# Fitting a minibinder to a hydrogenase maturation protease

How can a small protein cover exposed hydrophobic side chains while accommodating the charged groups beside them? That was the problem posed by this site on a hydrogenase maturation protease from an Anaerolineales bacterium, where leucines and aromatic rings lay among glutamates and polar backbone atoms.

The target sequence: MNKDRKLVIACGNSLRQDDGAGLLLAAGLAGYWQARGLLADHVQTQQLVPELALAIAKPAVAEVWFVDCRVARAEDDRGLALQPVLTGTPSPALGHQLAPATLLWYARELFDKRSPAEQPVGWQLTIPGFAFGHGETLSPTCQAILDDALRQFQIGCGPFALTGWEERHRA

The starting binder, 67 residues with three helices: SQELFMKLVQAYFKYKRLEKKYGKDNPLTKEAYKEFKRYQKLWIDDFKESAGGSDDILPLIRKRYSQ

Predicted structure:
Amino acid sequence: MNKDRKLVIACGNSLRQDDGAGLLLAAGLAGYWQARGLLADHVQTQQLVPELALAIAKPAVAEVWFVDCRVARAEDDRGLALQPVLTGTPSPALGHQLAPATLLWYARELFDKRSPAEQPVGWQLTIPGFAFGHGETLSPTCQAILDDALRQFQIGCGPFALTGWEERHRA
Amino acid sequence: SQELFMKLVQAYFKYKRLEKKYGKDNPLTKEAYKEFKRYQKLWIDDFKESAGGSDDILPLIRKRYSQ
């Protein structure tokens, strides 16, 4: 079986204003790949859970994309951020939010039968949030950022180009 | 369950410690591997049972955790 699937894992709470923005961004990202004939699966959760490691460990999965909202550092922090998920040593996560690096480690070590060269690469994509009160409505600032990102996906600008990843990481 | 997952992780670390110390063919290492695989199965089965019994992981996750 060819290793060709992208797994998009969205985290957020749609009832907490901007905390739901990652859910919408993830749907747009999966749609971007699907429109190009690529295999992209999409799941949503409020928090990462260990059972996701079973999905990540499936042999067809080549990439895992964690999509979430981050708290904006300042009013001018308006860009989407993209980072590779570095393999982390797990710590017991009793009562604490499971981190993407820990979840990827669980998938690789506990369940994945593939060689290290065949195991999926992980990415984290975040959209800045500015309001986290009760409600389903994004703040105007977060909504504008999301709308622009979704428009860029529609006209063919992928996550690496949208975030400027390759320009920042050229040696 | 969360308790079963923690036991799975602990069994994995014990297996890896023994594998490093004695190698894969040592009887102690082989027993630790069997225990790790036993907890792996218990945890997977517990998840599948609580989520409706399907073998397809993504639909189970969507059913249990989707908003």
């Amino acid at each position: 079986m060819n290793k060709d699937r992208k797994l998009v894992i969205a985290c957020g709470n749609s009832l907490r204003q901007d905390d739901g923005a990652g859910l919408l961004l993830a749907a747009g990202l999966a749609g971007y790949w699907q429109a190009r004939g690529l295999l992209a699966d999409h799941v949503q959760t409020q928090q990462l859970v260990p059972e996701l490691a079973l999905a990540i460990a499936k042999p067809a999965v080549a990439e895992v994309w964690f999509v979430d909202c981050r708290v904006a550092r300042a009013e001018d922090d308006r860009g989407l951020a993209l980072q590779p998920v570095l393999t982390g040593t797990p710590s017991p996560a009793l009562g604490h939010q499971l981190a993407p690096a820990t979840l990827l480690w669980y998938a690789r070590e506990l369940f994945d039968k593939r060689s290290p060269a065949e195991q999926p690469v992980g990415w984290q994509l975040t959209i800045p949030g500015f309001a986290f009160g009760h409600g389903e409505t994004l703040s105007p600032t977060c909504q504008a950022i999301l709308d622009d990102a979704l428009r860029q996906f529609q006209i063919g600008c992928g996550p690496f180009a949208l975030t400027g990843w390759e320009e920042r990481h050229r040696a | 369950s969360q308790e079963l997952f923690m036991k799975l992780v602990q069994a994995y670390f014990k297996y890896k410690r023994l594998e490093k110390k004695y190698g894969k063919d040592n009887p102690l290492t082989k027993e630790a591997y069997k225990e790790f695989k036993r907890y792996q199965k218990l945890w997977i089965d517990d998840f599948k049972e609580s989520a409706g019994g399907s073998d397809d992981i993504l639909p189970l996750i969507r059913k249990r955790y989707s908003q």

All structures and effects on binding were computed, from a model's assessment of each predicted interface, and none was measured. Each candidate was made from the best design so far, called the template, and compared with it.

## 1. L8K/L58A/S66T

The binder's L8, on helix 1, touched target F111. Its L58, on helix 3, lay against target L7, D41, V43 and A55, while loop residue S66 grazed target Q44. Predicted binding was far weaker, and the candidate could not be placed reliably. Adding charge at one hydrophobic contact and shrinking another were plausible causes, but their effects could not be separated.

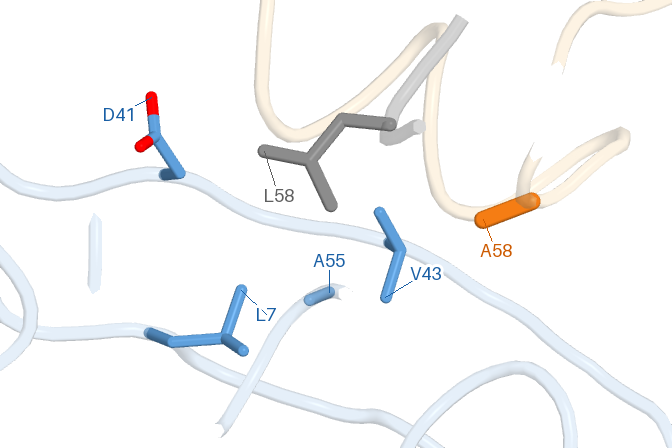
L58A, laid onto the template's pose, with the old side chain gray, the new one orange, and target L7, D41, V43 and A55 blue. Dashes in these pictures mark polar contacts in a single prediction; the text counts only contacts that most of the models share.

## 2. Q2W/F47Y/R62I

In the binder, Q2 had no regular partner, F47 on helix 2 covered target E51 and L54, and R62 on helix 3 touched target V43 and hydrogen-bonded to the H42 backbone. The candidate ranked worse. W2 reached target P50, H96 and L98, but Y47 lost L54, and I62 met target D41 and V43 without the hydrogen bond. Those losses may have outweighed the gains, which included a salt bridge from binder R64 to target E51.

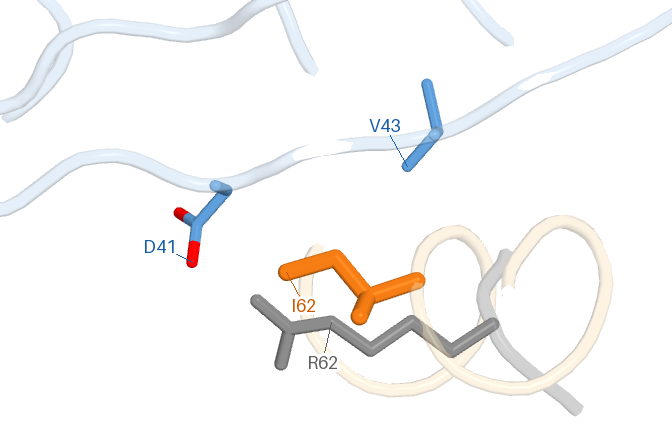
R62I beside target D41 and V43, with the old binder laid onto the new pose.

## 3. Y12W

On helix 1, Y12 rested against target W105, E109 and L110 and hydrogen-bonded to E109. Tryptophan was predicted to be harmless, though no improvement. It kept only the packing with E109 and L110, suggesting that the tyrosine's hydrogen bond was dispensable.

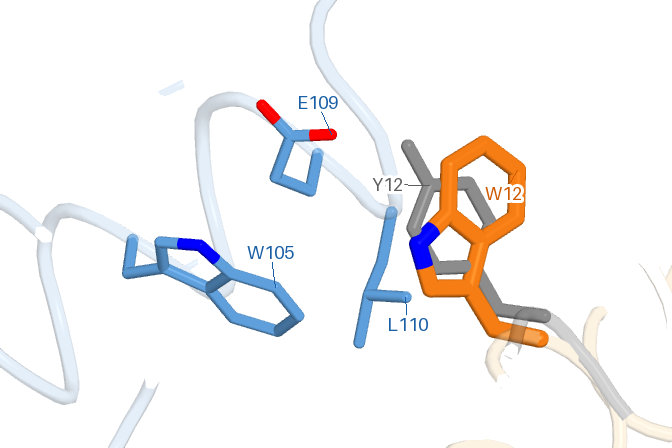
Y12W with target W105, E109 and L110.

## 4. Q2M/V9L/W43Y

Binder Q2 lacked a steady contact, V9 on helix 1 touched target Y106, and W43 on helix 2 spanned target P50, E51, L54 and F111. Predicted affinity increased, and this candidate became the template.

M2 reached target L94, and the longer L9 bridged target Y106 and L110. Y43 retained target L54 and F111 while hydrogen-bonding to the E51 backbone. Fuller hydrophobic coverage and the new polar bond may both have helped, but no substitution was tested alone.

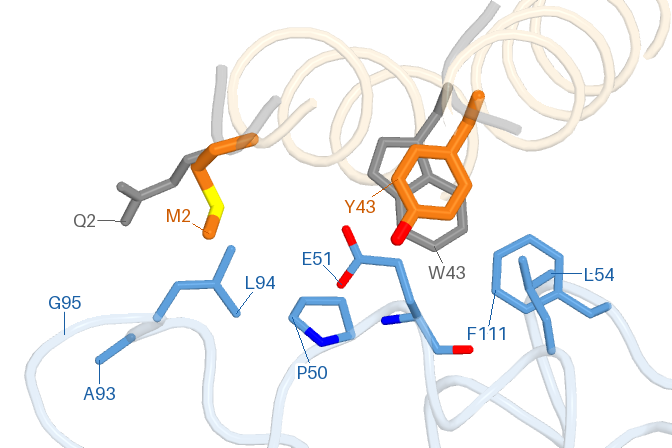
W43Y and Q2M among target P50, E51, L54, A93, L94, G95 and F111.

## 5. F5L/Y12D/Y65N

On helix 1, F5 met target P50, Y106 and L110, and Y12 met target W105, E109 and L110. On helix 3, Y65 touched target T45 and V49 and hydrogen-bonded to E51. The combination was predicted to be very harmful.

L5 lost target L110, the only partner that D12 kept. N65 gave up target V49 and E51 and bonded to the Q44 backbone. Reduced aromatic coverage and a carboxylate near target E109 probably cost more than a new salt bridge from binder K16 to E109 supplied.

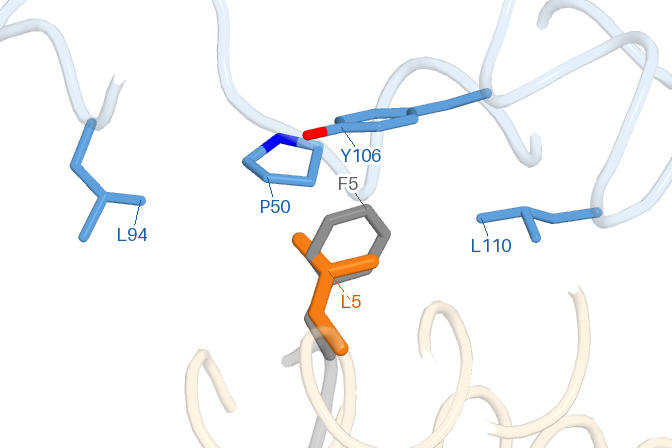
F5L with target P50, L94, Y106 and L110.

## 6. F5Y/L8S/Y12F

These positions shared a face of helix 1, with F5 against target P50, Y106 and L110, L8 against target F111, and Y12 bonded to target E109. This candidate ranked far worse. No trustworthy pose emerged, so contacts could not explain the result, although hydroxyls at positions 5 and 8 may have suited their hydrophobic surroundings poorly.

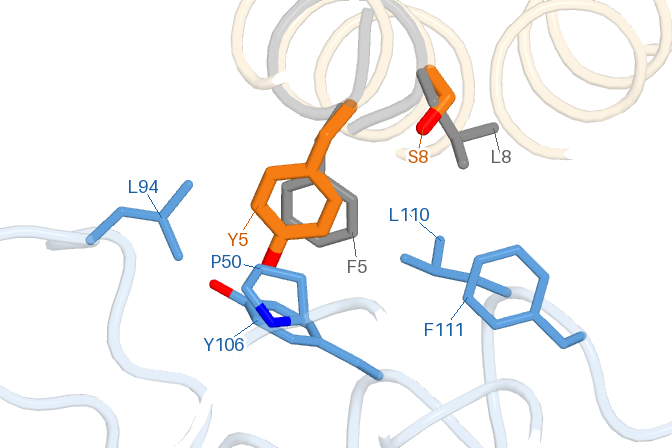
F5Y and L8S, laid onto the template's pose, near target P50, L94, Y106, L110 and F111.

## 7. Y43L/F47R/I57L

Binder Y43 bonded to the target's E51 backbone and touched its L54 and F111. F47 covered target E51 and L54, while I57 on helix 3 met target L54, A55 and K58. The candidate was predicted to bind worse. R47 formed a salt bridge with target E51, but L43 kept only target F111 and L57 only target L54. The charge pair apparently could not repay the lost packing and backbone bond.

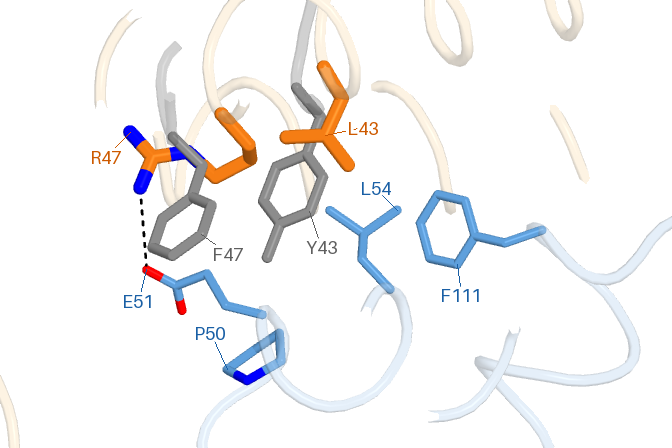
Y43L and F47R with target P50, E51, L54 and F111.

## 8. F5L

Here leucine alone replaced the ring that lay against target P50, Y106 and L110. Predicted binding was about the same. L5 held P50 and Y106, and binder L8 picked up target L110, perhaps compensating. The large drop in candidate 5 therefore probably involved its other substitutions.

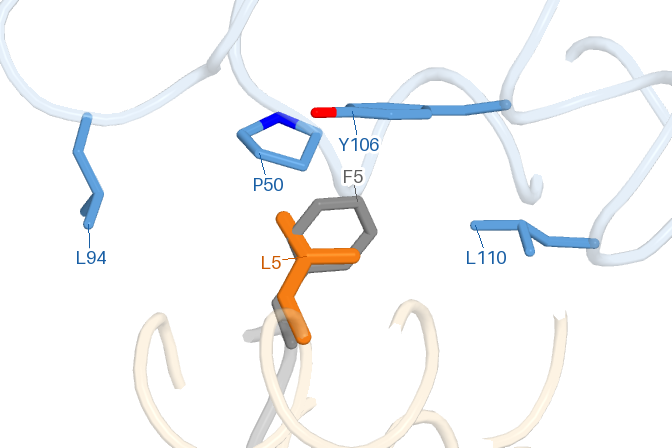
F5L beside target P50, L94, Y106 and L110.

## 9. L9M/K14N/K63R

Binder L9 touched target Y106 and L110, whereas neither lysine had a lasting target partner. Predicted affinity decreased. M9 kept those neighbors and added target P90 and W105, while N14 and R63 stayed unengaged. The contacts did not explain the decline.

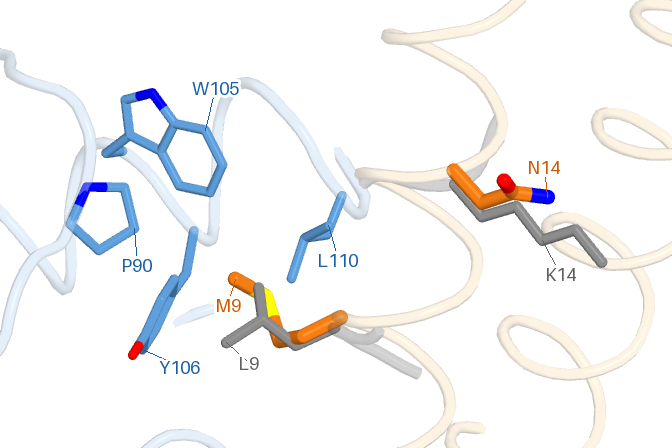
L9M and K14N, shown with target P90, W105, Y106 and L110.

## 10. F36W

From helix 2, F36 leaned on target L110. Enlarging it was predicted to be harmful. W36 touched the same leucine and gained no partner. The bulkier indole may have fitted less comfortably, though the contacts showed no clear cause.

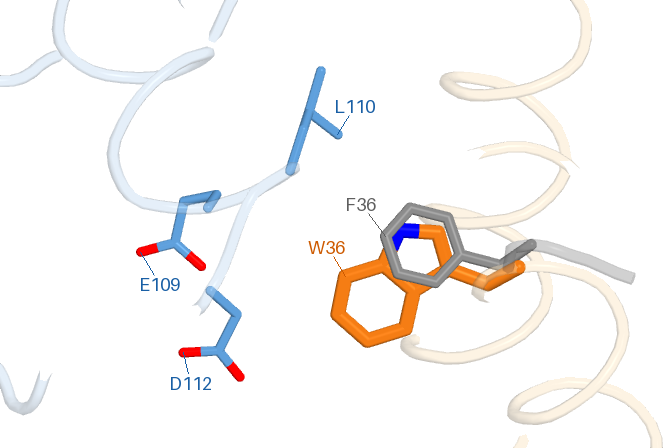
F36W near target E109, L110 and D112.

## 11. F13T

On helix 1, F13 lay against target W105. With threonine there, the ranking hardly moved. T13 made no regular contact, and binder M6 lost target L94, so the meeting of the two aromatic rings seemed to contribute little.

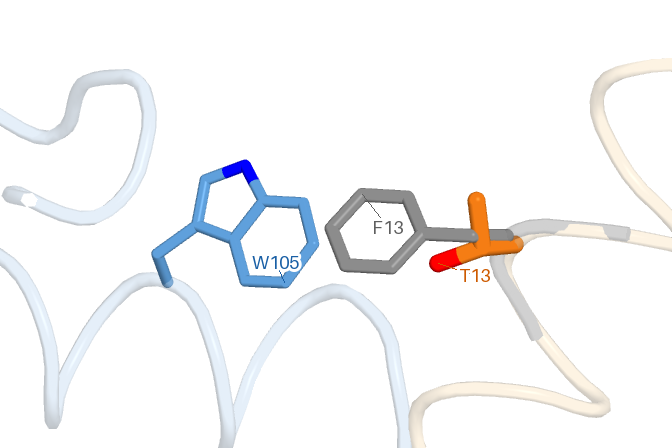
F13T beside target W105.

## 12. M6T

M6 extended from helix 1 to target L94. This substitution was predicted to be harmless. The shorter threonine no longer held that contact, which suggested that it was peripheral.

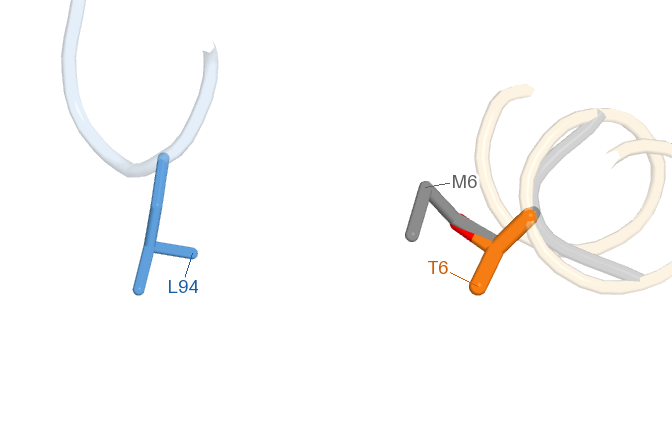
M6T with target L94.

## 13. F5Y

A hydroxyl was added to binder F5, the ring nestled among target P50, Y106 and L110. Predicted affinity decreased sharply. Y5 retained only P50. Since leucine had been tolerated, the position probably needed a nonpolar side chain, and the hydroxyl was either too crowded or too costly to bury. This substitution could also have sufficed to sink candidate 6.

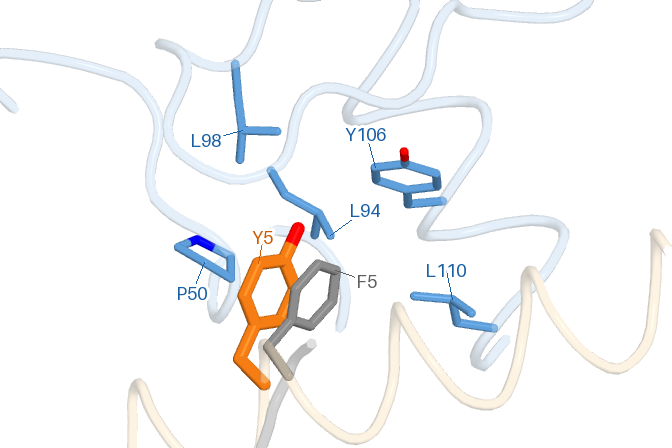
F5Y among target P50, L94, L98, Y106 and L110.

## 14. Y12R

Binder Y12 contacted target W105, E109 and L110, with a hydrogen bond to the glutamate. The arginine candidate ranked about level with the template. R12 kept L110 and formed both a salt bridge with E109 and a hydrogen bond to its backbone. Like tryptophan, it apparently had enough reach to stand in for tyrosine.

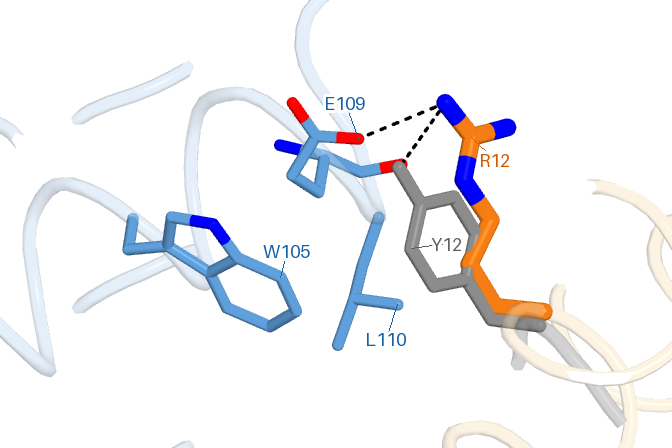
Y12R with target W105, E109 and L110.

## 15. M6Y

An aromatic ring replaced the binder methionine that touched target L94. Predicted affinity was essentially unchanged. Y6 preserved the contact, and together with the threonine result this pointed to a permissive position.

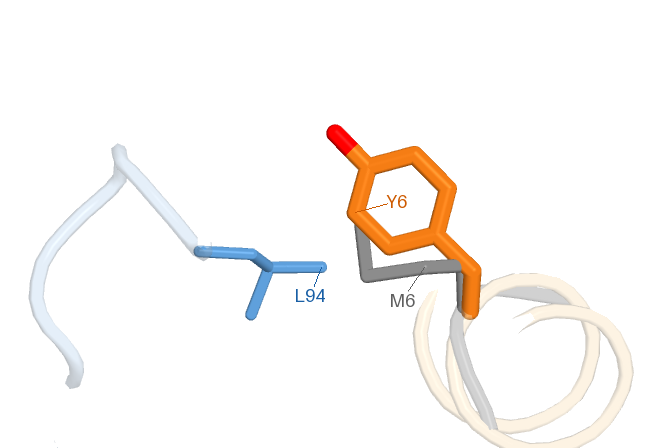
M6Y beside target L94.

## 16. P59E

P59 sat in helix 3 without a persistent target contact. The candidate was predicted to bind better and became the template. E59 had no steady partner either, and binder M6 lost target L94, so contacts did not account for the gain. Proline lacks the amide hydrogen used in helical hydrogen bonds, and replacing it may have steadied the helix carrying binder L58, I61 and R62.

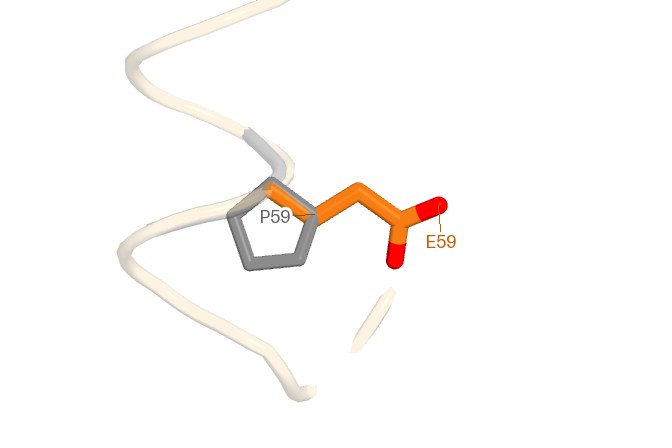
P59E, with no target residue close enough to be drawn.

## 17. S66G

In the binder's terminal loop, S66 only brushed target Q44. Glycine was predicted to be harmless. Its contact remained marginal, suggesting that the serine side chain mattered little. New contacts from binder L58 to target V43 and binder Y65 to target E51 brought no evident benefit.

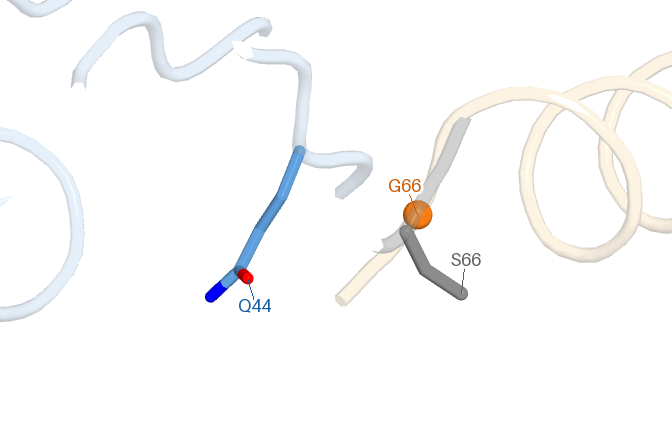
S66G near target Q44.

## 18. K14N/Y39L/S66G

Neither K14 on helix 1 nor Y39 on helix 2 engaged the target consistently, and S66 skimmed target Q44. Predicted binding stayed much as it was. N14 and L39 remained unengaged and G66 marginal, although binder Y65 lost target T45. These positions seemed to lie outside the working interface.

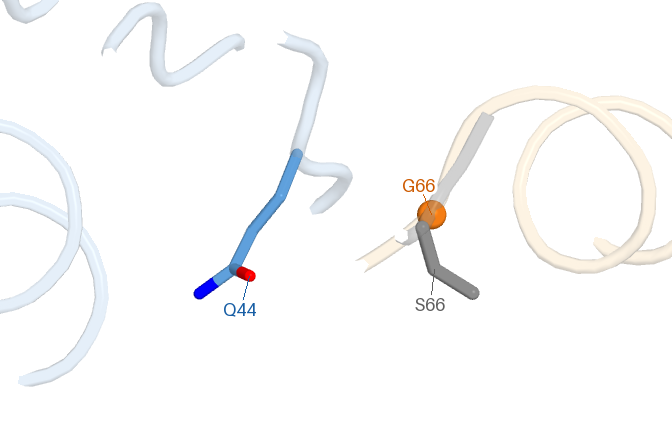
S66G with target Q44.

## The final design and what the target favored

The best design overall was candidate 16, which carried Q2M/V9L/W43Y/P59E. It ranked better than the starting binder, and its interface was predicted with confidence.

Its sequence: SMELFMKLLQAYFKYKRLEKKYGKDNPLTKEAYKEFKRYQKLYIDDFKESAGGSDDILELIRKRYSQ

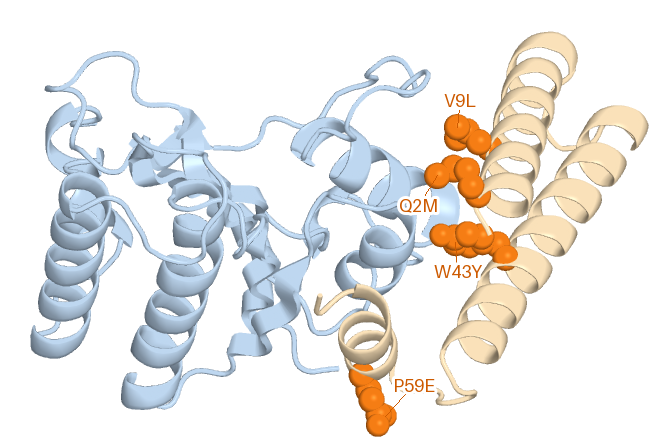
The whole final complex, with the target pale blue, the binder pale orange, and side chains that differ from the start as orange spheres.

The predictions favored hydrophobic coverage of target P50, Y106, L110 and F111 by binder F5, L8, L9 and F36, with M2 also meeting target P50 in the final model. Position 5 accepted phenylalanine or leucine. Position 12 accepted tyrosine, tryptophan or arginine, all long enough to reach target E109 and L110, while positions 6, 13 and 66 tolerated smaller residues.

Around target E51 and L54, the favored design placed aromatic Y43 and F47 beside aliphatic I44 and I57, and binder L58 and I61 extended the coverage to the target's strand. Binder Q40, Y43 and R62 hydrogen-bonded to the target backbone at L110, E51 and H42, respectively, and binder Y65 bonded to target E51, although their individual contributions were not isolated. At position 59, glutamate was preferred to proline.

The predictions argued most directly against tyrosine at position 5 and tryptophan at position 36. With less certainty, because the substitutions came in groups, they also discouraged making position 8 polar, making position 12 acidic, shortening L58, or giving up the contacts of Y43, R62 and Y65.